# Changes to a minibinder against a DUF7718 family protein

The target was a DUF7718 family protein from Mycobacteriales.

Target sequence: MVKRNQQAKRELRKASKAAEQQLGMPDGAYIPPDRDLCIARQWETPVDDLATIRLQFNIWRDNGRMVDFVINVQRLSSTGWVSVERFDCCHGHCHLHIDNAVGTIQTVRTLDCIEDVGKAFIDSQRLADERARTIRDEGA

Starting binder: MDYFEEYDDYFKENELFYEFKDIVEESEDIDELKEKYIALLKEFGYDDSILSQVENIFEANKDNIENLVEALLSYMVRYLQ

This is the structural model for those sequences.
């Protein structure tokens, strides 16, 4: 009775997990070119009127197209600007890395082709502003 | 410029974006770009706070027009729909 229910639950979990893997949450197919072969650009910008939080943008372009990016959310410390959160592209995904006790990583967008990089960059810019405002509110 | 392709889907039918693109393509230097773009923003009715921030972007990137255009596009995405 109890063993029969436990066995059925185990089989259901196995079937559910297999179905989820088959229905497709794989890594995206996009692989960026080597950054050393790209034109790199970097700039910093404030968020709203915040004095101690800024964004640092890093992009890589190949033949005029954006192929890679990193957006750092930075806080001013006694030793200068320190990145506390980062948007980057890895293993066919754009991720947000949050510098907290557990090292939270959130997926922003799956990258299957080069056109997804630009879309992820646009999404990540808007999210980066929201992160900066949240960090301001939490550390006020 | 080819750099605008990533923004076409996002800015579909956005008059400010396409006017900015025209200004970038027709301007011969950063001073001309600044004059035309600030005038465009005033025509669109943006207030002095926005104009001041855009002027700061021009000053921060005055030595690198490619960085400047990227930074202005980023600012447009974040603040100027």
């Amino acid at each position: 009775m109890v063993k029969r229910n436990q066995q059925a639950k185990r089989e259901l979990r196995k079937a559910s997990k297999a179905a989820e893997q088959q229905l497709g949450m794989p890594d995206g197919a996009y692989i960026p070119p080597d950054r050393d072969l790209c034109i790199a650009r970097q700039w910093e910008t404030p968020v709203d009127d915040l004095a101690t939080i800024r964004l640092q943008f890093n992009i890589w372009r190949d033949n005029g197209r954006m192929v890679d990016f990193v957006i750092n959310v930075q806080r001013l410390s006694s030793t200068g600007w320190v990145s506390v959160e980062r948007f980057d592209c890895c293993h066919g995904h754009c991720h947000l890395h949050i510098d907290n006790a557990v090292g939270t990583i959130q997926t922003v967008r799956t990258l299957d082709c080069i056109e997804d990089v630009g879309k992820a960059f646009i999404d990540s810019q808007r999210l980066a502003d929201e992160r900066a405002r949240t960090i301001r509110d939490e550390g006020a | 410029m080819d750099y605008f392709e990533e923004y076409d889907d996002y800015f579909k039918e956005n008059e400010l974006f396409y006017e900015f693109k025209d200004i970038v393509e027709e301007s011969e230097d950063i001073d001309e770009l600044k004059e035309k773009y600030i005038a465009l923003l005033k025509e669109f009715g943006y207030d002095d706070s926005i104009l001041s921030q855009v002027e700061n972007i021009f000053e921060a990137n005055k030595d690198n027009i490619e960085n400047l255009v990227e930074a202005l596009l980023s600012y447009m995405v974040r603040y100027l729909q």

All structures and shifts in binding described here were computed, not measured.

## Round 1: tyrosine 10 to valine

Tyr10, in the binder's first helix, rested on target Ile122 and hydrogen-bonded to Arg126. The change was expected to leave affinity intact and was not kept. Valine preserved the Ile122 contact while binder Gln81 picked up a bond to target Arg126, perhaps compensating for the missing hydroxyl.

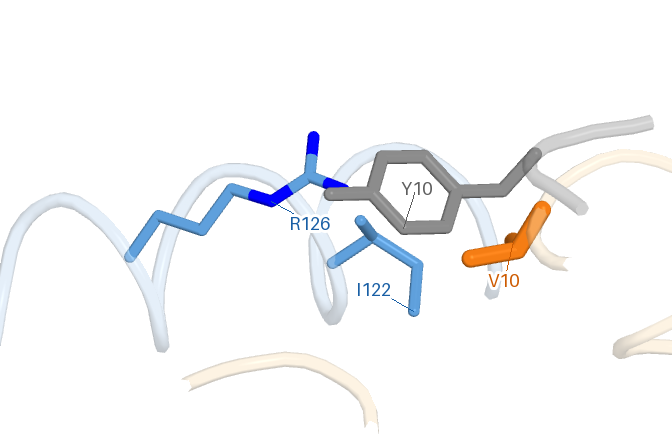
Tyrosine 10 to valine beside target Ile122 and Arg126, with the old side chain gray, the new one orange and the target blue. Here and below, any dashes link polar atoms that lie close in one sampled model; the discussion ignores those that don't recur across predictions.

## Round 2: tyrosine 10 to threonine, glutamate 70 to aspartate, arginine 78 to lysine

Besides Tyr10, this altered two residues of the binder's fifth helix. Glu70 lay against target Trp43 and Ile59 and formed a salt bridge with Arg61. Arg78 touched target Gln125, paired with Asp129 and bonded to the Pro46 backbone.

The set was a large predicted loss for binding and was dropped. No reliable pose emerged, so the cause remained open, although preserving charge had evidently not been enough.

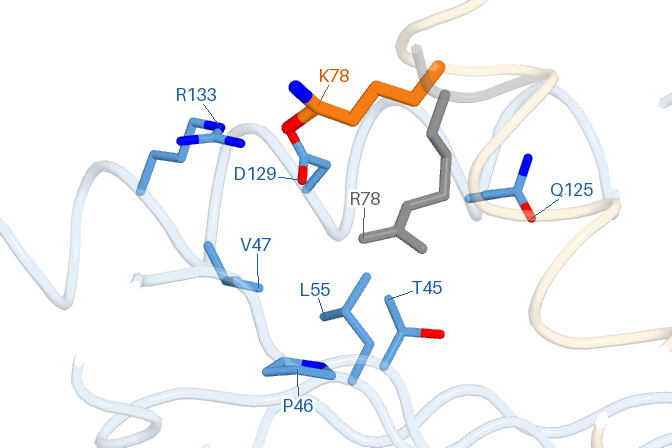
Arginine 78 to lysine near target Pro46, Gln125 and Asp129.

## Round 3: glutamate 70 to glutamine, alanine 71 to leucine, serine 74 to arginine

Binder Ala71, like Glu70, touched target Trp43, and binder Ser74 hydrogen-bonded to target Gln125. The variant was predicted to stick far worse than the working design and was discarded. Its placement was uncertain; losing a charge or crowding two small sites could have been responsible.

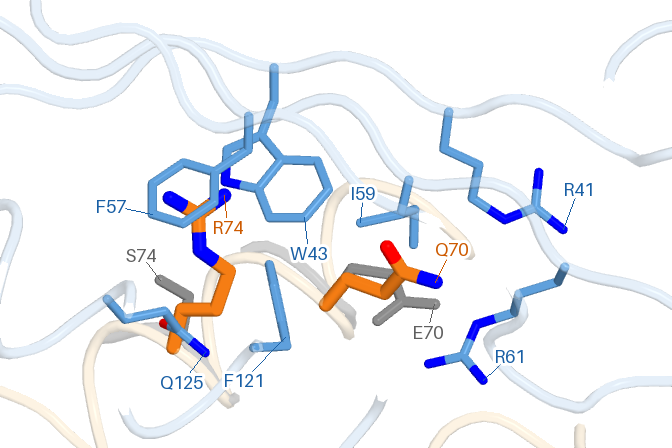
Serine 74 to arginine and glutamate 70 to glutamine, overlaid on the earlier pose near target Trp43, Arg61 and Gln125.

## Round 4: glutamate 66 to aspartate, serine 74 to threonine, arginine 78 to phenylalanine

Binder Glu66 leaned on target Arg41, while binder Ser74 and Arg78 both met target Gln125. The changes were expected to lower affinity sharply and were not kept.

Asp66 formed a salt bridge with target Arg41, Thr74 met target Trp43 and Phe57, and Phe78 covered target Thr45, Leu55 and Phe57. The added packing may not have repaid the lost charge pair with target Asp129 and binder Tyr79's lost bonds to target Asp48.

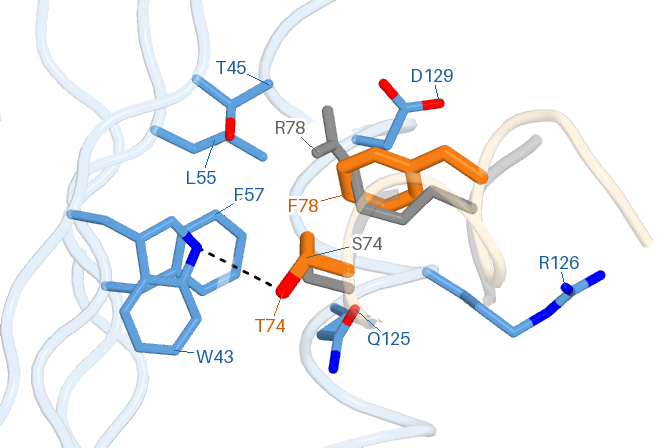
Arginine 78 to phenylalanine and serine 74 to threonine among target Trp43, Leu55, Phe57 and Asp129.

## Round 5: glutamate 66 to aspartate

Binder Glu66 touched target Arg41 without a salt bridge. This single change was a predicted gain and entered the working design. Aspartate made the bridge, probably because its shorter chain positioned the carboxylate better. That pointed to the other two changes as the source of round 4's loss.

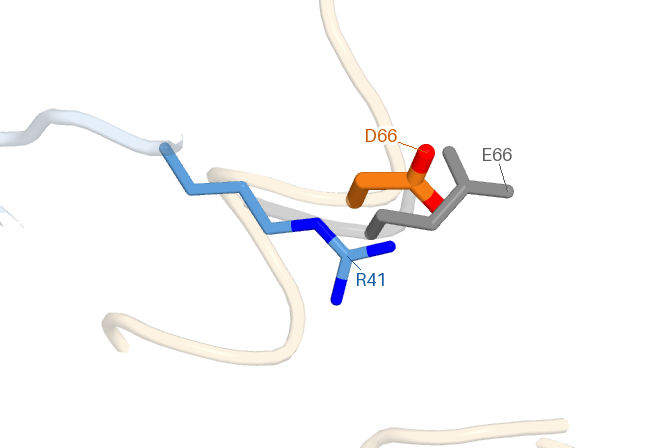
Glutamate 66 to aspartate beside target Arg41.

## Round 6: tyrosine 75 to histidine

Tyr75, in the binder's fifth helix, had no lasting contact with the target. The histidine variant was modelled to stick worse than the working design and was dropped. His75 only grazed target Pro46 and Gln125, and binder Arg78 lost its packing against Gln125. The contacts offered no clear explanation.

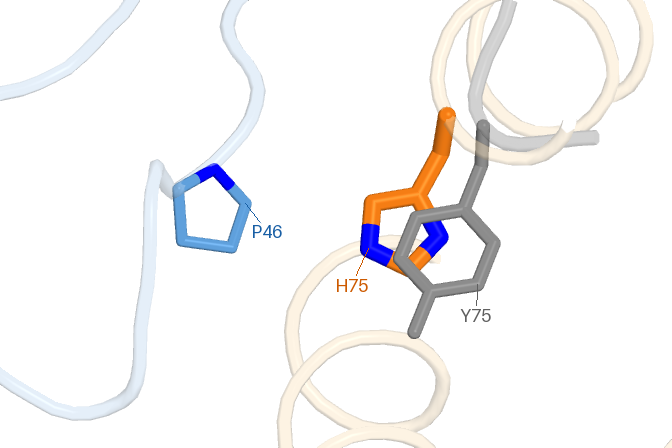
Tyrosine 75 to histidine near target Pro46.

## Round 7: glutamate 6 to valine

Glu6, in the binder's first helix, paired with target Arg61, bonded to the Met66 backbone and lay against Met66 and Gly118. The change was expected to leave affinity intact and was not adopted. Valine retained the packing while binder Glu5 took over both polar contacts, which likely explained the tolerance.

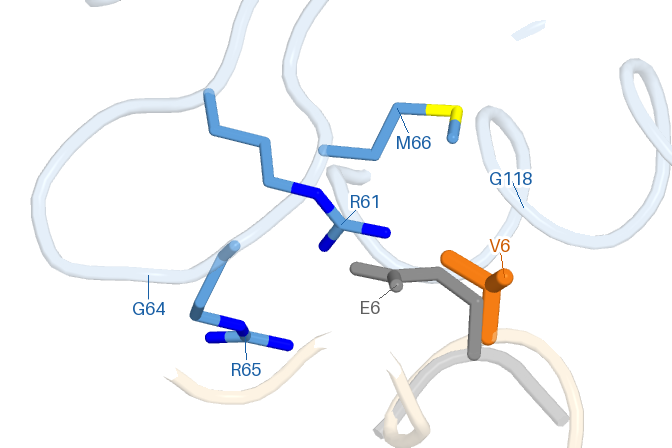
Glutamate 6 to valine near target Arg61, Met66 and Gly118.

## Round 8: tyrosine 79 to glutamate

Binder Tyr79 now only brushed target Pro46, Val47, Asp129 and Arg133. The change was a predicted loss and was discarded. Glutamate paired with target Arg133 but sat close to Asp129, where repulsion plausibly outweighed the new bridge.

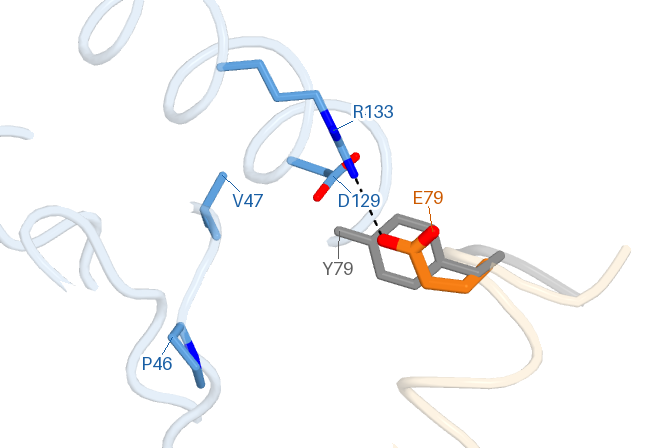
Tyrosine 79 to glutamate near target Asp129 and Arg133.

## Round 9: aspartate 2 to proline, glutamate 6 to tyrosine, valine 77 to alanine

Binder Asp2 paired with target Arg41 and bonded through its backbone to Arg61. Binder Glu6 engaged target Arg61 and Met66, and binder Val77 rested on target Gln125 and Arg126.

The variant was predicted to stick far worse than the working design and was dropped. No dependable pose was found. Removing two acids that faced arginines may have contributed.

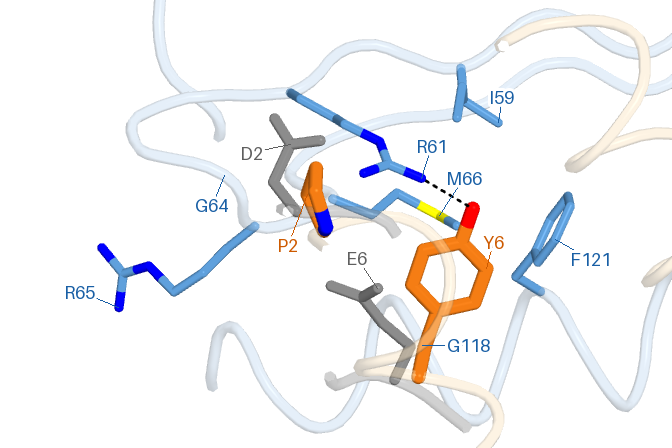
Glutamate 6 to tyrosine and aspartate 2 to proline near target Arg61, Met66 and Phe121.

## Round 10: serine 52 to arginine, arginine 78 to methionine, tyrosine 79 to lysine

Ser52, in the binder's fourth helix, made no steady contact. Binder Arg78 paired with target Asp129, which binder Tyr79 merely skimmed. Together the changes were expected to raise affinity, and all were carried forward.

Arg52 bridged to target Asp49, Met78 settled against target Thr45, Leu55 and Phe57, and Lys79 took over the bridge to target Asp129 despite nearby Arg133. Unlike round 4, this set added nonpolar packing while preserving a partner for Asp129, a possible reason for the difference.

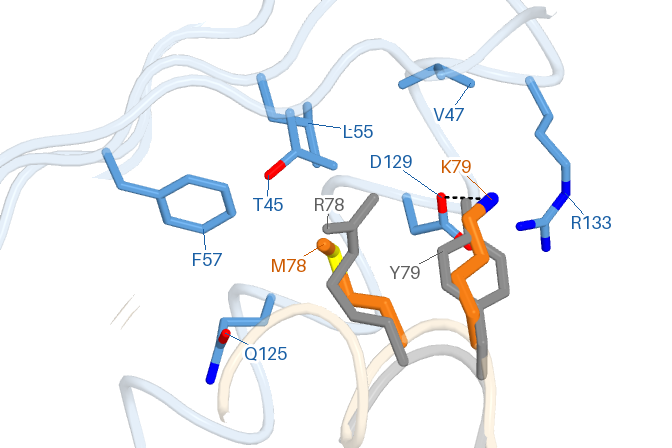
Arginine 78 to methionine and tyrosine 79 to lysine near target Leu55, Phe57, Asp129 and Arg133.

## Round 11: glutamate 6 to valine, asparagine 56 to histidine, glutamine 81 to asparagine

Binder Glu6 still engaged target Arg61 and Met66, whereas binder Asn56 and Gln81 had no steady partners. The set was computed to be binding-neutral and was not kept. Val6 reached target Ile122, His56 touched target Pro46, and Asn81 stayed free. Binder Glu5 again inherited the polar contacts, apparently making an even trade.

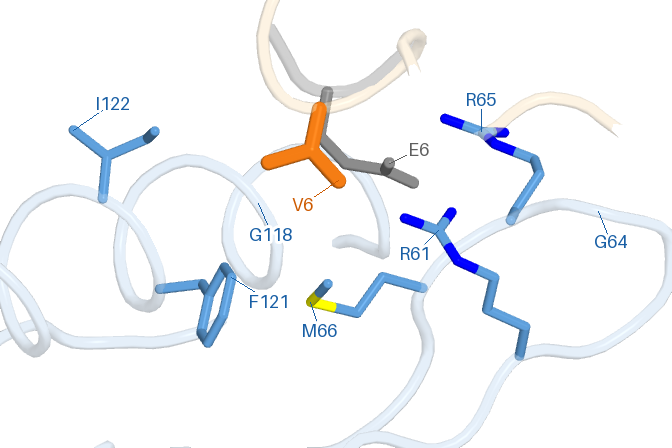
Glutamate 6 to valine near target Met66, Gly118 and Ile122.

## Round 12: glutamate 6 to valine, isoleucine 57 to valine, leucine 68 to valine

Binder Glu6 had the same partners, and neither binder Ile57 nor Leu68 consistently touched the target. The variant was predicted to stick better than the working design and replaced it.

Val6 packed against target Met66, Gly118 and now Phe121, and binder Tyr7 gained a bond to target Gln125. Val57 grazed target Thr45, and Val68 made no contact. Since Val6 had been neutral twice, the other changes may have helped by adjusting the binder's own packing.

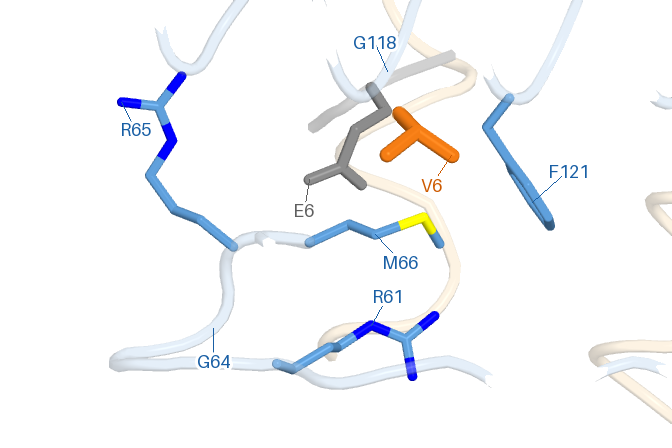
Glutamate 6 to valine near target Met66, Gly118 and Phe121.

## Round 13: aspartate 2 to serine, valine 6 to aspartate, valine 77 to alanine

Binder Asp2 lay against target Arg61 and Gly64, binder Val6 against target Met66, Gly118 and Phe121, and binder Val77 against target Ile122 and Arg126. The changes were expected to lower affinity and were dropped.

Asp6 bridged to target Arg61 and Arg65 but left Gly118 and Phe121. Ser2 scarcely touched the target, and Ala77 made only a backbone bond to target Arg126. The new bridges seemingly did not repay the lost packing.

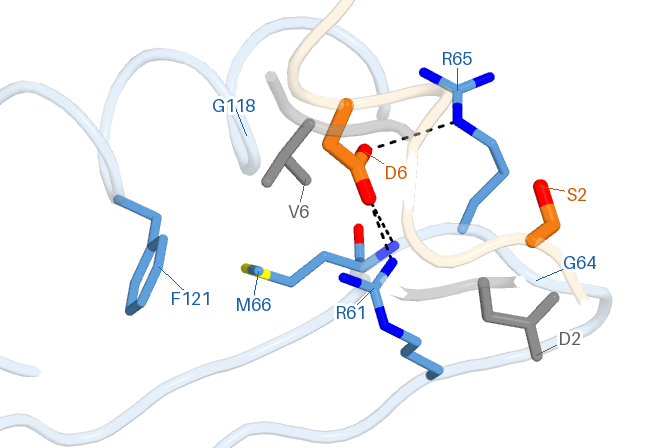
Valine 6 to aspartate and aspartate 2 to serine near target Arg61, Arg65 and Phe121.

## Round 14: glutamate 70 to lysine, methionine 78 to arginine, lysine 79 to tyrosine

Binder Glu70 bridged target Arg41 and Arg61, binder Met78 covered target Leu55, and binder Lys79 paired with target Asp129. The set was a large predicted loss and was discarded.

Arg78 and Tyr79 both engaged target Asp129, but Lys70 retained only target Trp43. Reversing the charge beside two arginines was a likely contributor, though it was not tested alone.

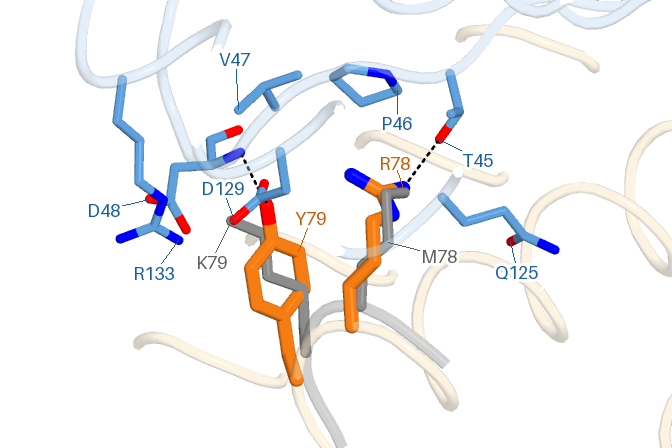
Methionine 78 to arginine and lysine 79 to tyrosine near target Thr45, Asp129 and Arg133.

## Round 15: aspartate 2 to leucine, glutamate 5 to leucine, tyrosine 10 to tryptophan

Binder Asp2 touched target Arg61 and Gly64, binder Glu5 held target Arg65 and the Met66 backbone, and binder Tyr10 bonded to target Arg126. The variant was modelled to stick far worse than the working design and was dropped.

The leucines reached only target Gly64, and Trp10 lay on target Ile122 and Arg126 without the hydrogen bond. Nonpolar side chains probably suited the arginine-rich patch poorly.

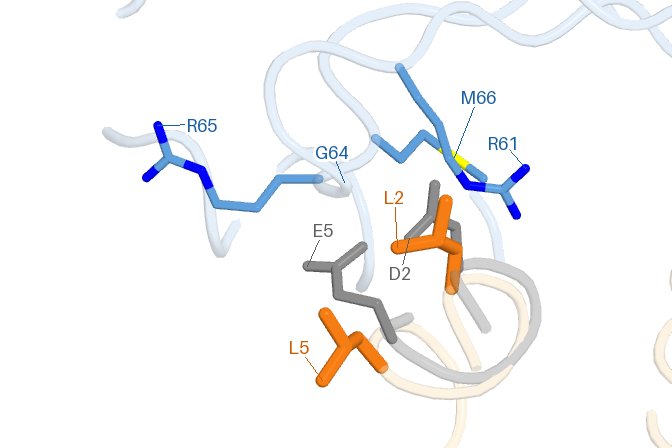
Glutamate 5 to leucine and aspartate 2 to leucine near target Arg61, Gly64 and Arg65.

## Round 16: valine 6 to glutamate, aspartate 66 to glutamate, methionine 78 to arginine

Binder Val6 touched target Phe121, binder Asp66 paired with target Arg41, and binder Met78 covered target Leu55. Restoring the starting residues was expected to lower affinity greatly, and the set was not kept.

Glu6 and Arg78 regained bridges to target Arg61 and Asp129. However, the Phe121 and Leu55 packing and position 66's bridge disappeared, which together plausibly accounted for the loss.

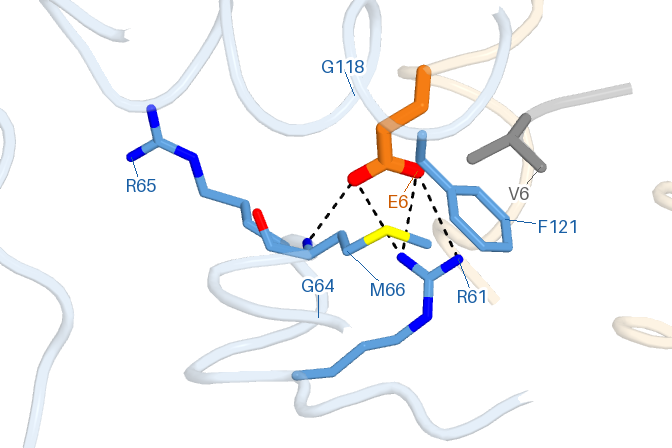
Valine 6 to glutamate near target Arg61, Met66 and Phe121.

## Round 17: asparagine 61 to isoleucine

Asn61, in the binder's fourth helix, hydrogen-bonded to the backbone of target Glu44. The change was predicted to be binding-neutral and was not adopted. Isoleucine packed against target Trp43 instead, apparently an equal exchange.

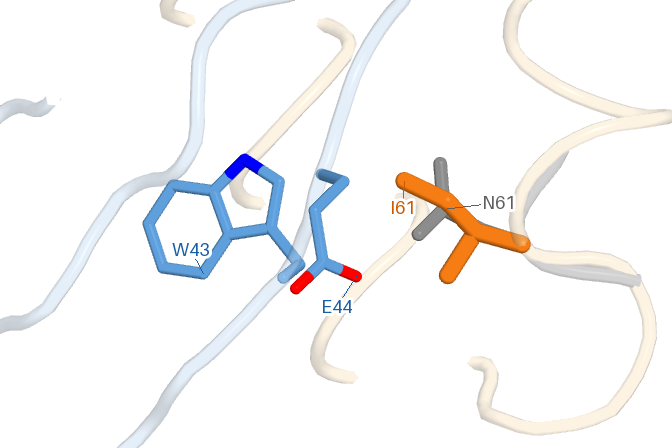
Asparagine 61 to isoleucine beside target Trp43 and Glu44.

## The final design

The best design came from round 12 and combined the changes of rounds 5, 10 and 12. It was predicted to bind far better than the start, with a confidently modelled interface.

Final binder: MDYFEVYDDYFKENELFYEFKDIVEESEDIDELKEKYIALLKEFGYDDSILRQVENVFEANKDNIDNVVEALLSYMVMKLQ

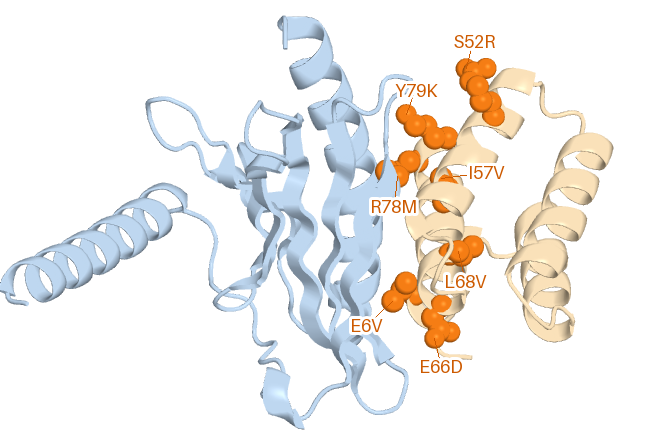
The final complex, with the target pale blue, the binder pale orange and side chains differing from the start as orange spheres.

## What the predictions favored

The binder's first and fifth helices carried most of the interface. The predictions favored acids facing the target's arginines: binder Asp66 at Arg41, the only gain isolated by a single change, binder Glu70 between Arg41 and Arg61, and binder Glu5 at Arg65. Positive side chains appeared to suit the target's aspartates, with binder Lys79 at Asp129 and binder Arg52 at Asp49.

Between these charges, the favored designs used modest nonpolar residues: binder Val6 on target Met66 and Phe121, binder Val77 on target Ile122, and binder Met78 on target Leu55. Binder position 74 stayed a small serine, while positions 10 and 61 tolerated branched nonpolar replacements.

The predictions argued against an acid at binder position 79 and histidine at 75. Less certainly, because the changes came in groups, they disfavored replacing binder Glu70, removing the acids at binder positions 2 and 5, and trading nonpolar packing for extra salt bridges.